Mutating an antibody against a TA06 RNA-binding protein

The target is an RNA-binding protein, or possibly one domain of it, from the bacterial division TA06.

Target sequence: MMSPEHIRAILERVVKGLDLERGMREQGAVLSWDEVVGERVACCTRAVAIRRSVLFVEVESSAWMHELVFLKPMIVKRLNERLGAGTVRDIVFSVVKRSWTGEGVNRV

Starting antibody Fv: VH: QVQLKESGPGLVQPSQTLSLTCTVSGFSLTDYGVNWVRQATGRGLEWMGGVLPQGTKLYNSALKSRLTITRDTSKSQVFLKMHSLQSEDTATYYCARLARDPETDRFAFDAWGQGTTVTVSS VL: DIQMTQSPASLSASLGETVTIECRASEDIKSYLAWYQQKPGKSPQLLIYNADTLHTGVPSRFSGSGSGTQYSLKINSLQSEDVASYFCQHGYGDHLTFGGGTKLELK

Here is the predicted structure of the unmutated complex.
């Protein structure tokens, strides 16, 4: 017969495992950005972080921001199809002037 | 003055390819998307597809197998080609500017061409 | 694809009356909705976007409302120049869909 302390310890491990799983799925959004948006968009954008299911993406120009804001619902849908429902709730775009290589995610 | 004007043939035969041109002025195609919308006589409006400012193309899934949208930004022109025309493709074809409201990030067609009527003879 | 159902299909009203046109989406479109006016023989013109925001130059007797799946266009104090067809349109996702339209006539 398990004690209350044993039940508590099992529940804590389950909760911790679920938090890690969610964290890994969320970081998958940053890593998957380039593949989801395709090469042409990827070379002019950079997924930099995710917080509370909000993906932060840097873009090279306001013209790219205009285009990607229009496409945002579709991009969120594709990310979640890949990573699991509800993984990405929103995307926030910022215009940042920097050297754009199209190579990586999670730089800086 | 923002203007859009559609041009192309008024009469086409079944199975032929439709080619339309939208010529715009008063704005740059690198700043605004342009889309094609058609309207059969006595019917509603049907979005066909468009091109966004950075060149991304969107197509109505029902039409994408036979529809190609391209542009020449230096000539301020957007092109529509649609293959395998049928009598149900008889419609007025519009091009329209897709604009973003920066406060709400919502989009709408804030300027339209006069339309060009295309009849597919049966 | 999201279906848009617009009602009524036609409407007759007298000058000075208030009329309401309804638009229902098959799923939540989060106020990604616009209204267009098309006068006979003319191209459509933008009236309202974001469900309730008047486009520049549109008379204040036009108003939009709604959220989720249900949206309305209201015309207060109908004028003769309001004789037109009216279309709702959603832009949620990478597809755009128009409602079937409402033809407004004077009695």
């Amino acid at each position: 017969m398990m004690s209350p302390e044993h039940i508590r310890a099992i529940l804590e491990r389950v909760v911790k495992g679920l938090d890690l799983e969610r964290g890994m799925r969320e970081q998958g959004a940053v890593l998957s950005w380039d593949e989801v948006v395709g090469e042409r968009v990827a070379c002019c954008t950079r997924a930099v972080a995710i917080r509370r299911s909000v993906l932060f993406v840097e873009v090279e120009s306001s013209a790219w921001m205009h285009e990607l804001v229009f496409l945002k619902p579709m991009i969120v849908k594709r990310l979640n199809e890949r990573l699991g429902a509800g993984t990405v709730r929103d995307i926030v775009f910022s215009v940042v002037k920097r050297s754009w290589t199209g190579e990586g995610v999670n730089r800086v | 003055q923002v203007q859009l004007k559609e041009s192309g043939p008024g009469l086409v035969q079944p199975s032929q390819t439709l080619s339309l041109t939208c010529t715009v002025s008063g704005f740059s195609l690198t700043d605004y998307g342009v889309n094609w919308v058609r309207q059969a006589t006595g019917r509603g409006l049907e979005w066909m597809g468009g091109v966004l400012p950075q060149g991304t193309k969107l197509y109505n899934s029902a039409l994408k197998s036979r529809l190609t949208i391209t542009r020449d930004t230096s000539k301020s022109q957007v092109f529509l080609k649609m293959h395998s025309l049928q009598s149900e493709d008889t419609a007025t074809y519009y091009c329209a500017r897709l604009a973003r409201d920066p406060e709400t990030d919502r989009f709408a067609f804030d300027a339209w061409g006069q339309g060009t009527t295309v009849t597919v003879s049966s | 694809d999201i279906q848009m159902t617009q009602s009524p299909a036609s409407l007759s009203a007298s000058l000075g009356e208030t009329v309401t046109i309804e638009c229902r989406a098959s799923e939540d479109i989060k106020s990604y909705l616009a209204w267009y006016q098309q006068k006979p023989g003319k191209s459509p013109q933008l009236l309202i976007y974001n469900a309730d925001t008047l486009h520049t130059g549109v008379p204040s007797r036009f108003s939009g409302s709604g959220s989720g799946t249900q949206y309305s266009l209201k015309i207060n104090s109908l004028q003769s120049e309001d004789v037109a067809s009216y279309f709702c349109q959603h832009g949620y996702g990478d597809h755009l869909t128009f409602g079937g339209g409402t033809k407004l006539e004077l009695k």

The site is helical and comprises target R40, A63, W64, H66, E67, V69, F70, L71, P73, M74 and R78. Numbering runs sequentially along each chain, without an antibody numbering scheme. All structures and effects here come from computation, not experiment. Each trial is compared with the working design, the best so far.

1. Q: What comes of heavy-chain P53N, Q54M, L58F and F107M? P53 touches target H66, and L58 touches F70. Q54 lies against target A63, W64 and E67, hydrogen-bonding to W64 and, through its backbone, to R40 and E67. F107 covers target H66, V69 and F70.

A: Predicted affinity is about level, so the working design stays. N53 adds hydrogen bonds to target A63 and E67, F58 reaches L71 and M74 as well, and M107 keeps the old contacts. M54 gives up the W64 bond. Gains and losses may cancel.

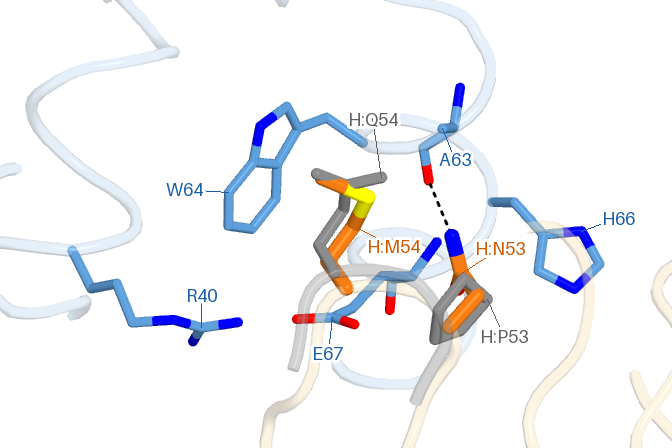
Heavy-chain Q54M and P53N by target R40, A63, W64, H66 and E67, with old side chains gray, new ones orange and target residues blue. In every panel, a dashed line is a polar contact in that particular model; a bond that most other predictions lack is treated as absent in the text.

2. Q: How do heavy-chain L52I, G55P and T56N fare with light-chain Y92I? L52 rests on target E67, F70 and L71, G55 grazes R40 and E67, and T56 hydrogen-bonds to both. Y92 touches target P73.

A: Computed binding goes down sharply, and the mutations are dropped. The antibody cannot be placed reliably. Three changes fall in CDR-H2 and may disturb the loop's fit around target E67.

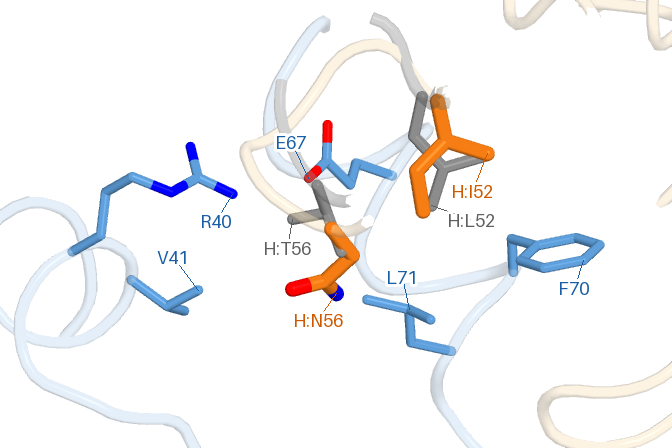
Heavy-chain T56N and L52I, overlaid on the earlier pose, near target R40, E67, F70 and L71.

3. Q: What about heavy-chain D31N, L52V and G55V? D31 brushes target H66, L52 meets E67, F70 and L71, and G55 skims R40 and E67.

A: This is a much poorer predicted binder and is set aside, with no dependable structure. Valine has less reach than leucine, and replacing glycine restricts the backbone, so either could upset the loop.

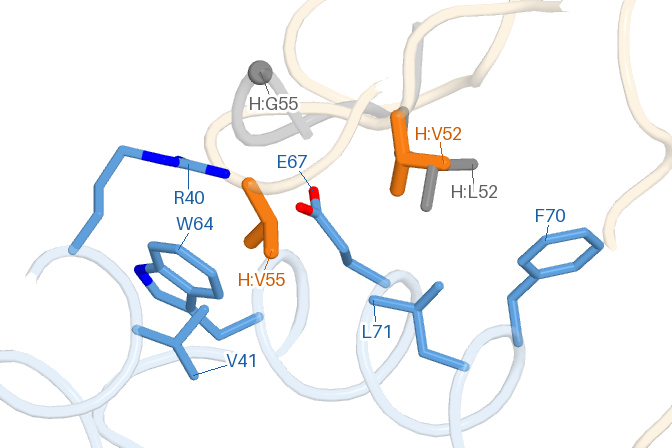
Heavy-chain L52V and G55V, overlaid on the earlier pose, near target R40, E67, F70 and L71.

4. Q: What follows from heavy-chain L52F and R100K with light-chain D94Q? L52 sits against target E67, F70 and L71, R100 against H66, and D94 against M74.

A: The modelled interaction gets weaker, so nothing is kept. The new contacts are uncertain. Smaller, reshaped and larger residues at heavy-chain 52 have all accompanied losses, suggesting a close fit for leucine, though none is tested alone.

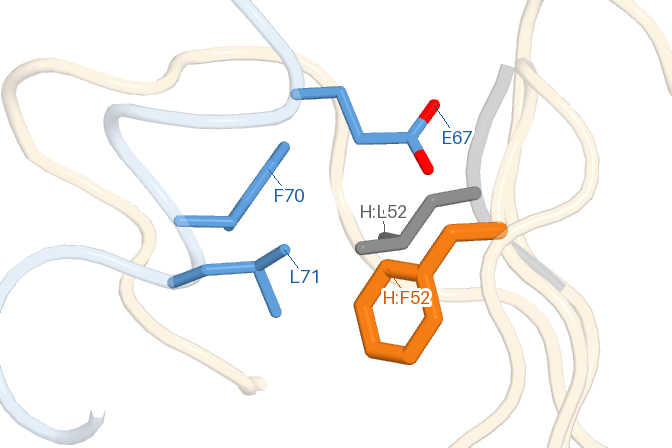
Heavy-chain L52F beside target E67, F70 and L71.

5. Q: How does the interface respond to heavy-chain T56P and D105A with light-chain Y92W? T56 hydrogen-bonds to target R40 and E67, D105 touches V69, and Y92 touches P73.

A: By the model, the variant is far less likely to bind, and it is discarded. No clear binding arrangement emerges. Proline lacks both threonine's hydroxyl and a backbone NH, so it could undo the bonds to the charged pair.

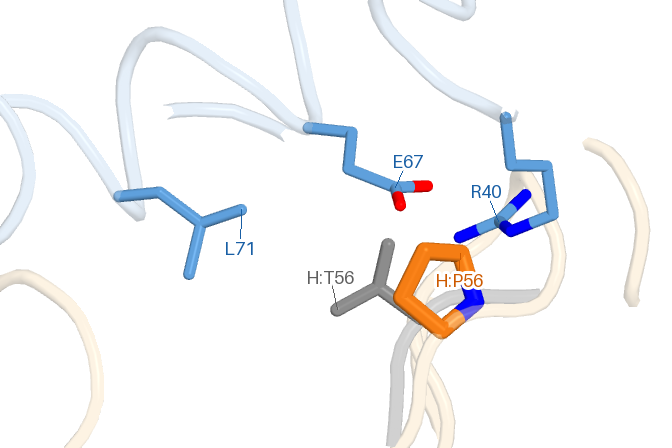
Heavy-chain T56P, overlaid on the earlier pose, near target R40, E67 and L71.

6. Q: What happens with heavy-chain L52F and D105P plus light-chain D94E? The original residues contact, respectively, the target E67, F70 and L71 patch, V69, and M74.

A: Predicted affinity is much lower, leaving the working design unchanged. The placement is unresolved. Phenylalanine may crowd its patch, and proline may distort CDR-H3.

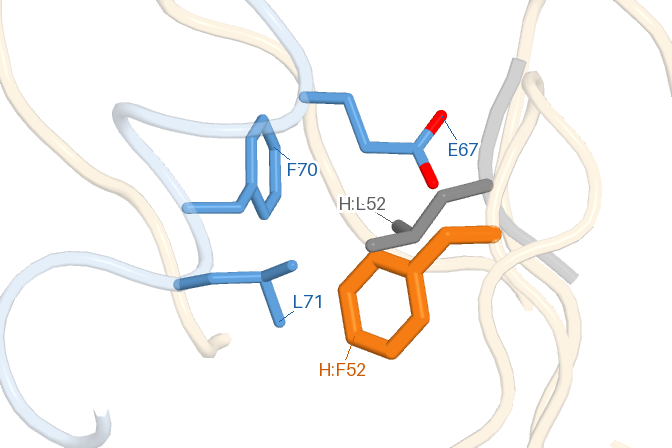
Heavy-chain L52F with target E67, F70 and L71.

7. Q: What is the effect of heavy-chain P53A with light-chain H55Y, G91D and G93A? P53 touches target H66, and G93 just reaches F70 and P73. H55 and G91 have no consistent target contact.

A: Computed binding goes down, and the set is not adopted. Without a trustworthy structure the cause is open, although aspartate at light-chain 91 could put a charge near a nonpolar surface.

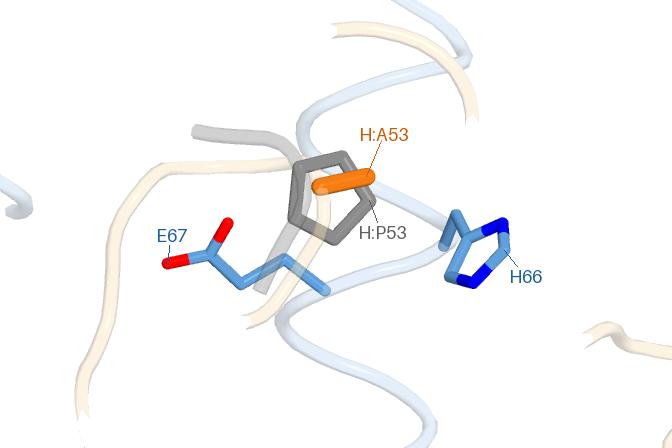
Heavy-chain P53A, overlaid on the earlier pose, near target H66 and E67.

8. Q: Where do heavy-chain L58M, D105I and F107V lead? L58 lies on target F70, D105 on V69, and F107 across H66, V69 and F70.

A: The result is a poorer predicted binder, which is dropped. Its contacts cannot be read with confidence. Valine may be too short to span a surface that phenylalanine and methionine both cover.

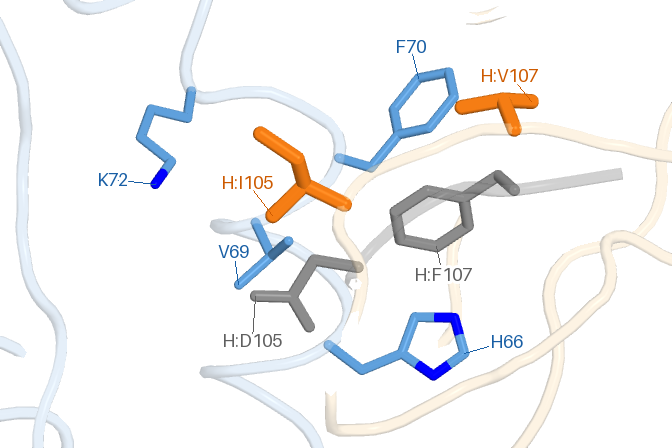
Heavy-chain F107V and D105I, overlaid on the earlier pose, near target H66, V69 and F70.

9. Q: What does heavy-chain Q54M do alongside light-chain Y92G and D94E? Q54 contacts target A63 and W64 and bonds to R40, W64 and E67. Y92 touches target P73, and D94 touches M74.

A: The modelled interaction gets much stronger, and this becomes the working design. M54 loses the W64 hydrogen bond but keeps its other contacts, E94 still meets target M74, and G92 only grazes F70 and P73. Light-chain G93 gains a backbone-to-backbone hydrogen bond with target F70, and heavy-chain G55 a backbone bond to E67. Removing tyrosine may let CDR-L3 settle closer, though the three effects cannot be separated.

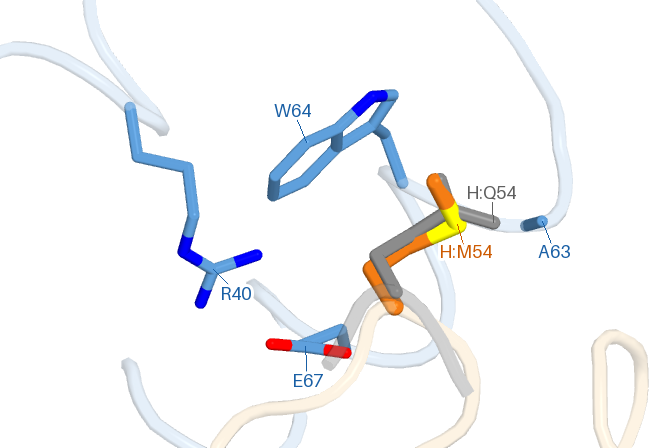
Heavy-chain Q54M among target R40, A63, W64 and E67.

10. Q: How do heavy-chain D31E and P53A fare with light-chain S31D? In the working design, D31 bonds through its backbone to target H66, which P53 also touches. S31 has no regular target contact.

A: Computed binding hardly moves, so the mutations are not kept. Neither residue 31 holds a contact. A53 makes a backbone bond to target E67 as heavy-chain G55 loses its own. Heavy-chain R100 gains a bond to target H66 but leaves V69, and heavy-chain F107 leaves H66. This looks like an even trade.

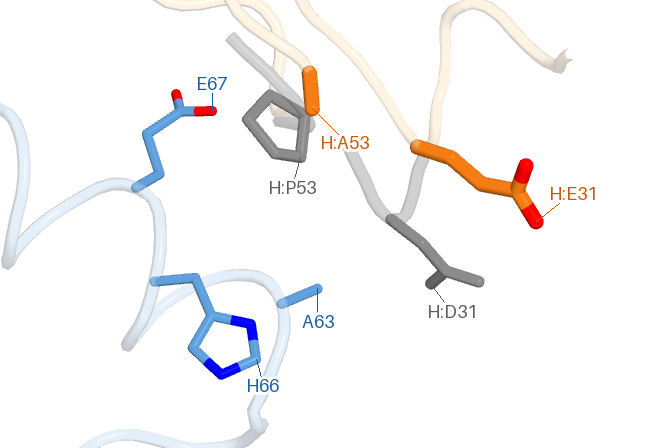
Heavy-chain P53A and D31E near target A63, H66 and E67.

11. Q: What comes of heavy-chain D31S, P53Y, T56S and R100I? D31 and P53 contact target H66, R100 touches H66 and V69, and T56 bonds to R40 and E67 while touching L71.

A: Predicted affinity is far lower, and the working design stands. The modelled placement is unreliable. Tyrosine may be too bulky at 53, while serine at 56 keeps a hydroxyl but lacks the methyl that could help contact target L71.

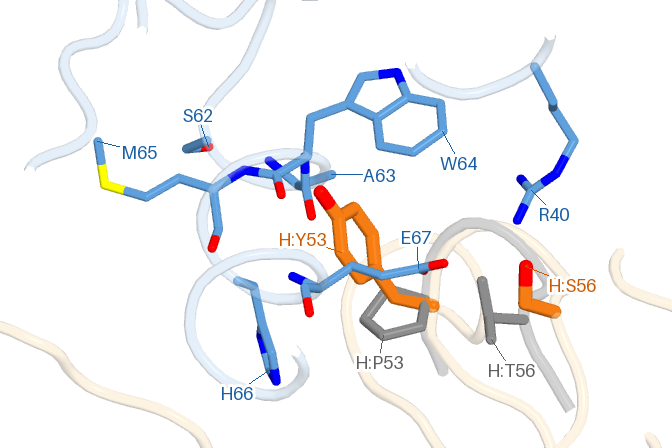
Heavy-chain P53Y and T56S, overlaid on the earlier pose, near target R40, A63, H66 and E67.

12. Q: What about heavy-chain T30D, P53D and L58E with light-chain L96K? T30 brushes target A63, P53 touches H66, and both leucines lie against F70.

A: The model rates this variant much less likely to bind, and it is discarded without a firm structure. Charges replace two nonpolar partners of target F70, which is probably costly, and D53 may repel target E67.

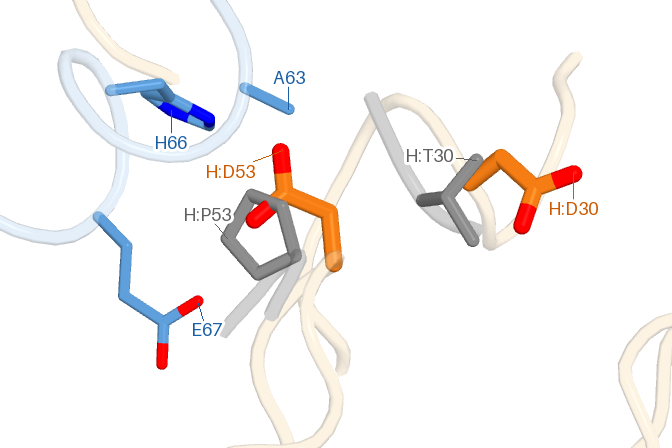
Heavy-chain P53D and T30D near target A63, H66 and E67.

13. Q: What follows from heavy-chain P53A with light-chain K30S and G91L? P53 touches target H66, G91 skims F70, and K30 makes no lasting target contact.

A: Computed binding goes down steeply, so none is carried forward. No convincing placement emerges, and the old contacts do not explain the loss.

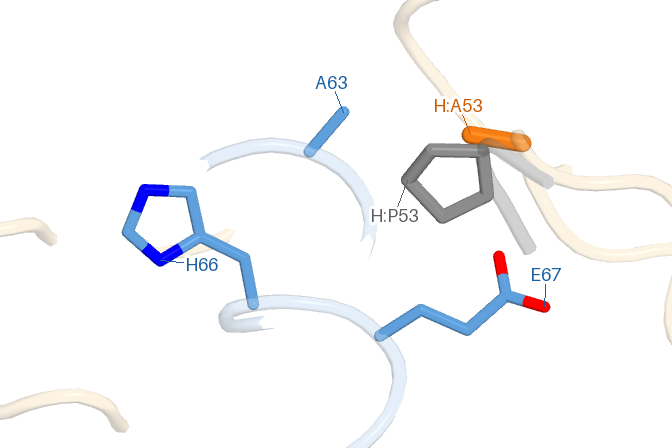
Heavy-chain P53A beside target A63, H66 and E67.

14. Q: What happens with heavy-chain T56L and light-chain Y32F and G92Y? T56 bonds to target R40 and E67 and touches L71. Y32 touches target P73, and G92 grazes F70 and P73.

A: The modelled interaction gets far weaker, and the set is dropped. The antibody shifts. L56 lies against target R40, V41, W64 and E67 without threonine's hydrogen bonds, while F32 and Y92 touch P73. Heavy-chain G55 loses its bond to target E67. Nonpolar contact seems a poor substitute for these bonds, though the restored tyrosine may contribute.

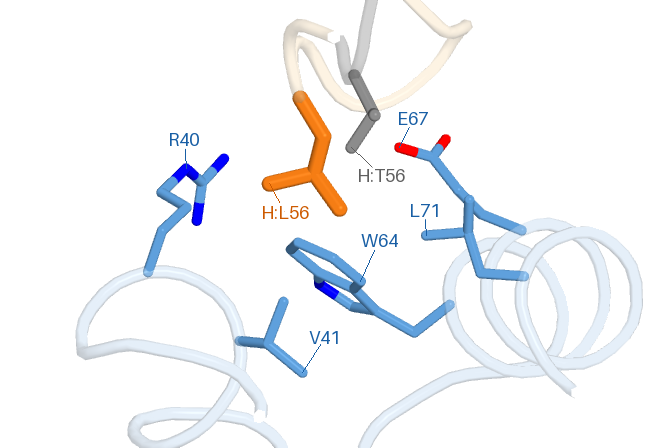
Heavy-chain T56L among target R40, V41, W64, E67 and L71.

15. Q: How do heavy-chain P53A and F107Y fare with light-chain H55Y and G91L? P53 touches target H66, F107 covers H66, V69 and F70, and G91 skims F70. H55 has no consistent target contact.

A: Predicted affinity is higher, making this the working design. Y107 hydrogen-bonds to the backbone of target H66 and stays against F70. Heavy-chain R100 also bonds to H66, A53 takes over heavy-chain G55's bond to target E67, and heavy-chain L58 moves from target F70 to L71. L91 and Y55 add little direct contact. The tyrosine hydroxyl is a plausible contributor, but it is not isolated. P53A and G91L also appear in trial 13, so their value may depend on context.

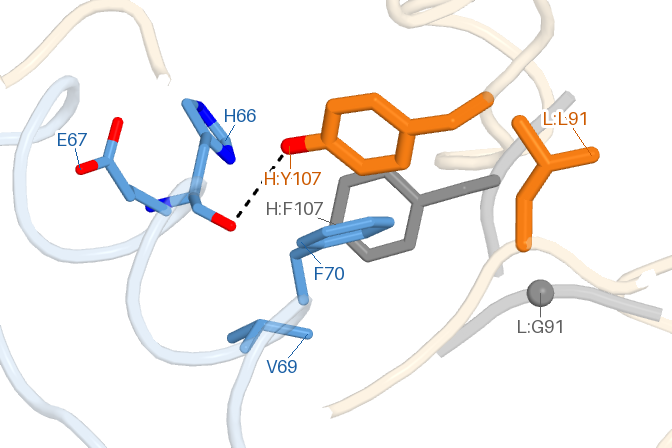
Heavy-chain F107Y and light-chain G91L near target H66, E67, V69 and F70.

16. Q: What is the effect of heavy-chain L58H with light-chain L91Y and G93P? L58 touches target L71, L91 grazes F70, and G93 bonds backbone to backbone with F70.

A: This is a much poorer predicted binder and is not kept. H58 and Y91 meet target F70, with Y91 bonding to its backbone, while P93 touches P73 and bonds to M74 instead. Light-chain E94 gains a salt bridge to target K77, but light-chain L96 leaves F70, and heavy-chain K64 nears the like-charged target R78. Repulsion and the lost F70 contacts may outweigh the gains.

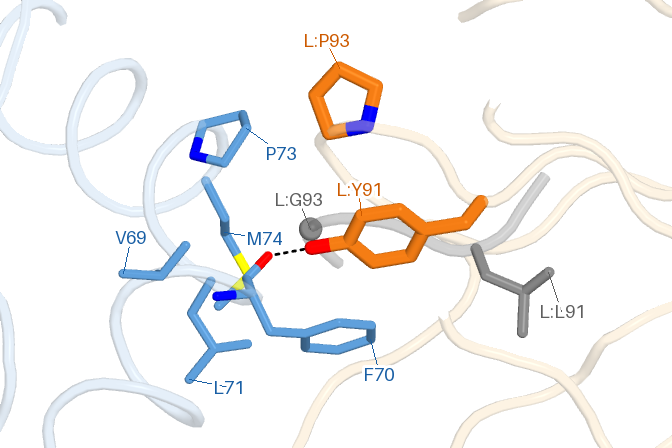
Light-chain G93P and L91Y near target F70, P73 and M74.

The best design comes from trial 15. It carries heavy-chain P53A, Q54M and F107Y with light-chain H55Y, G91L, Y92G and D94E. Its predicted affinity is far higher than the starting antibody's, and its modelled interface is moderately confident.

Final sequence: VH: QVQLKESGPGLVQPSQTLSLTCTVSGFSLTDYGVNWVRQATGRGLEWMGGVLAMGTKLYNSALKSRLTITRDTSKSQVFLKMHSLQSEDTATYYCARLARDPETDRYAFDAWGQGTTVTVSS VL: DIQMTQSPASLSASLGETVTIECRASEDIKSYLAWYQQKPGKSPQLLIYNADTLYTGVPSRFSGSGSGTQYSLKINSLQSEDVASYFCQHLGGEHLTFGGGTKLELK

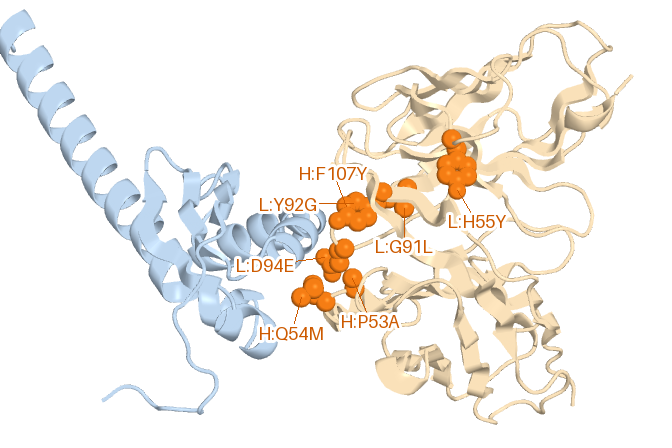
The whole final complex, with the target pale blue, the binder pale orange and side chains that differ from the start as orange spheres.

What does this target want from a binder? The predictions favor nonpolar partners around target F70 and L71, supplied by heavy-chain L52, L58 and L98 and light-chain L96. At target R40 and E67, they favor backbone hydrogen bonds from CDR-H2 and threonine at heavy-chain 56, with methionine at 54 against A63 and W64. Target H66 suits hydrogen bonds from heavy-chain R100 and Y107. In the light chain, the favored arrangement has glycines at 92 and 93, the latter bonding to the backbone of target F70, and E94 touching M74 and forming a salt bridge with R78.

The predictions argue against replacing heavy-chain L52, G55 or T56, placing charges against target F70, or introducing prolines into the contact loops. Every trial combines mutations, so these preferences remain inferences.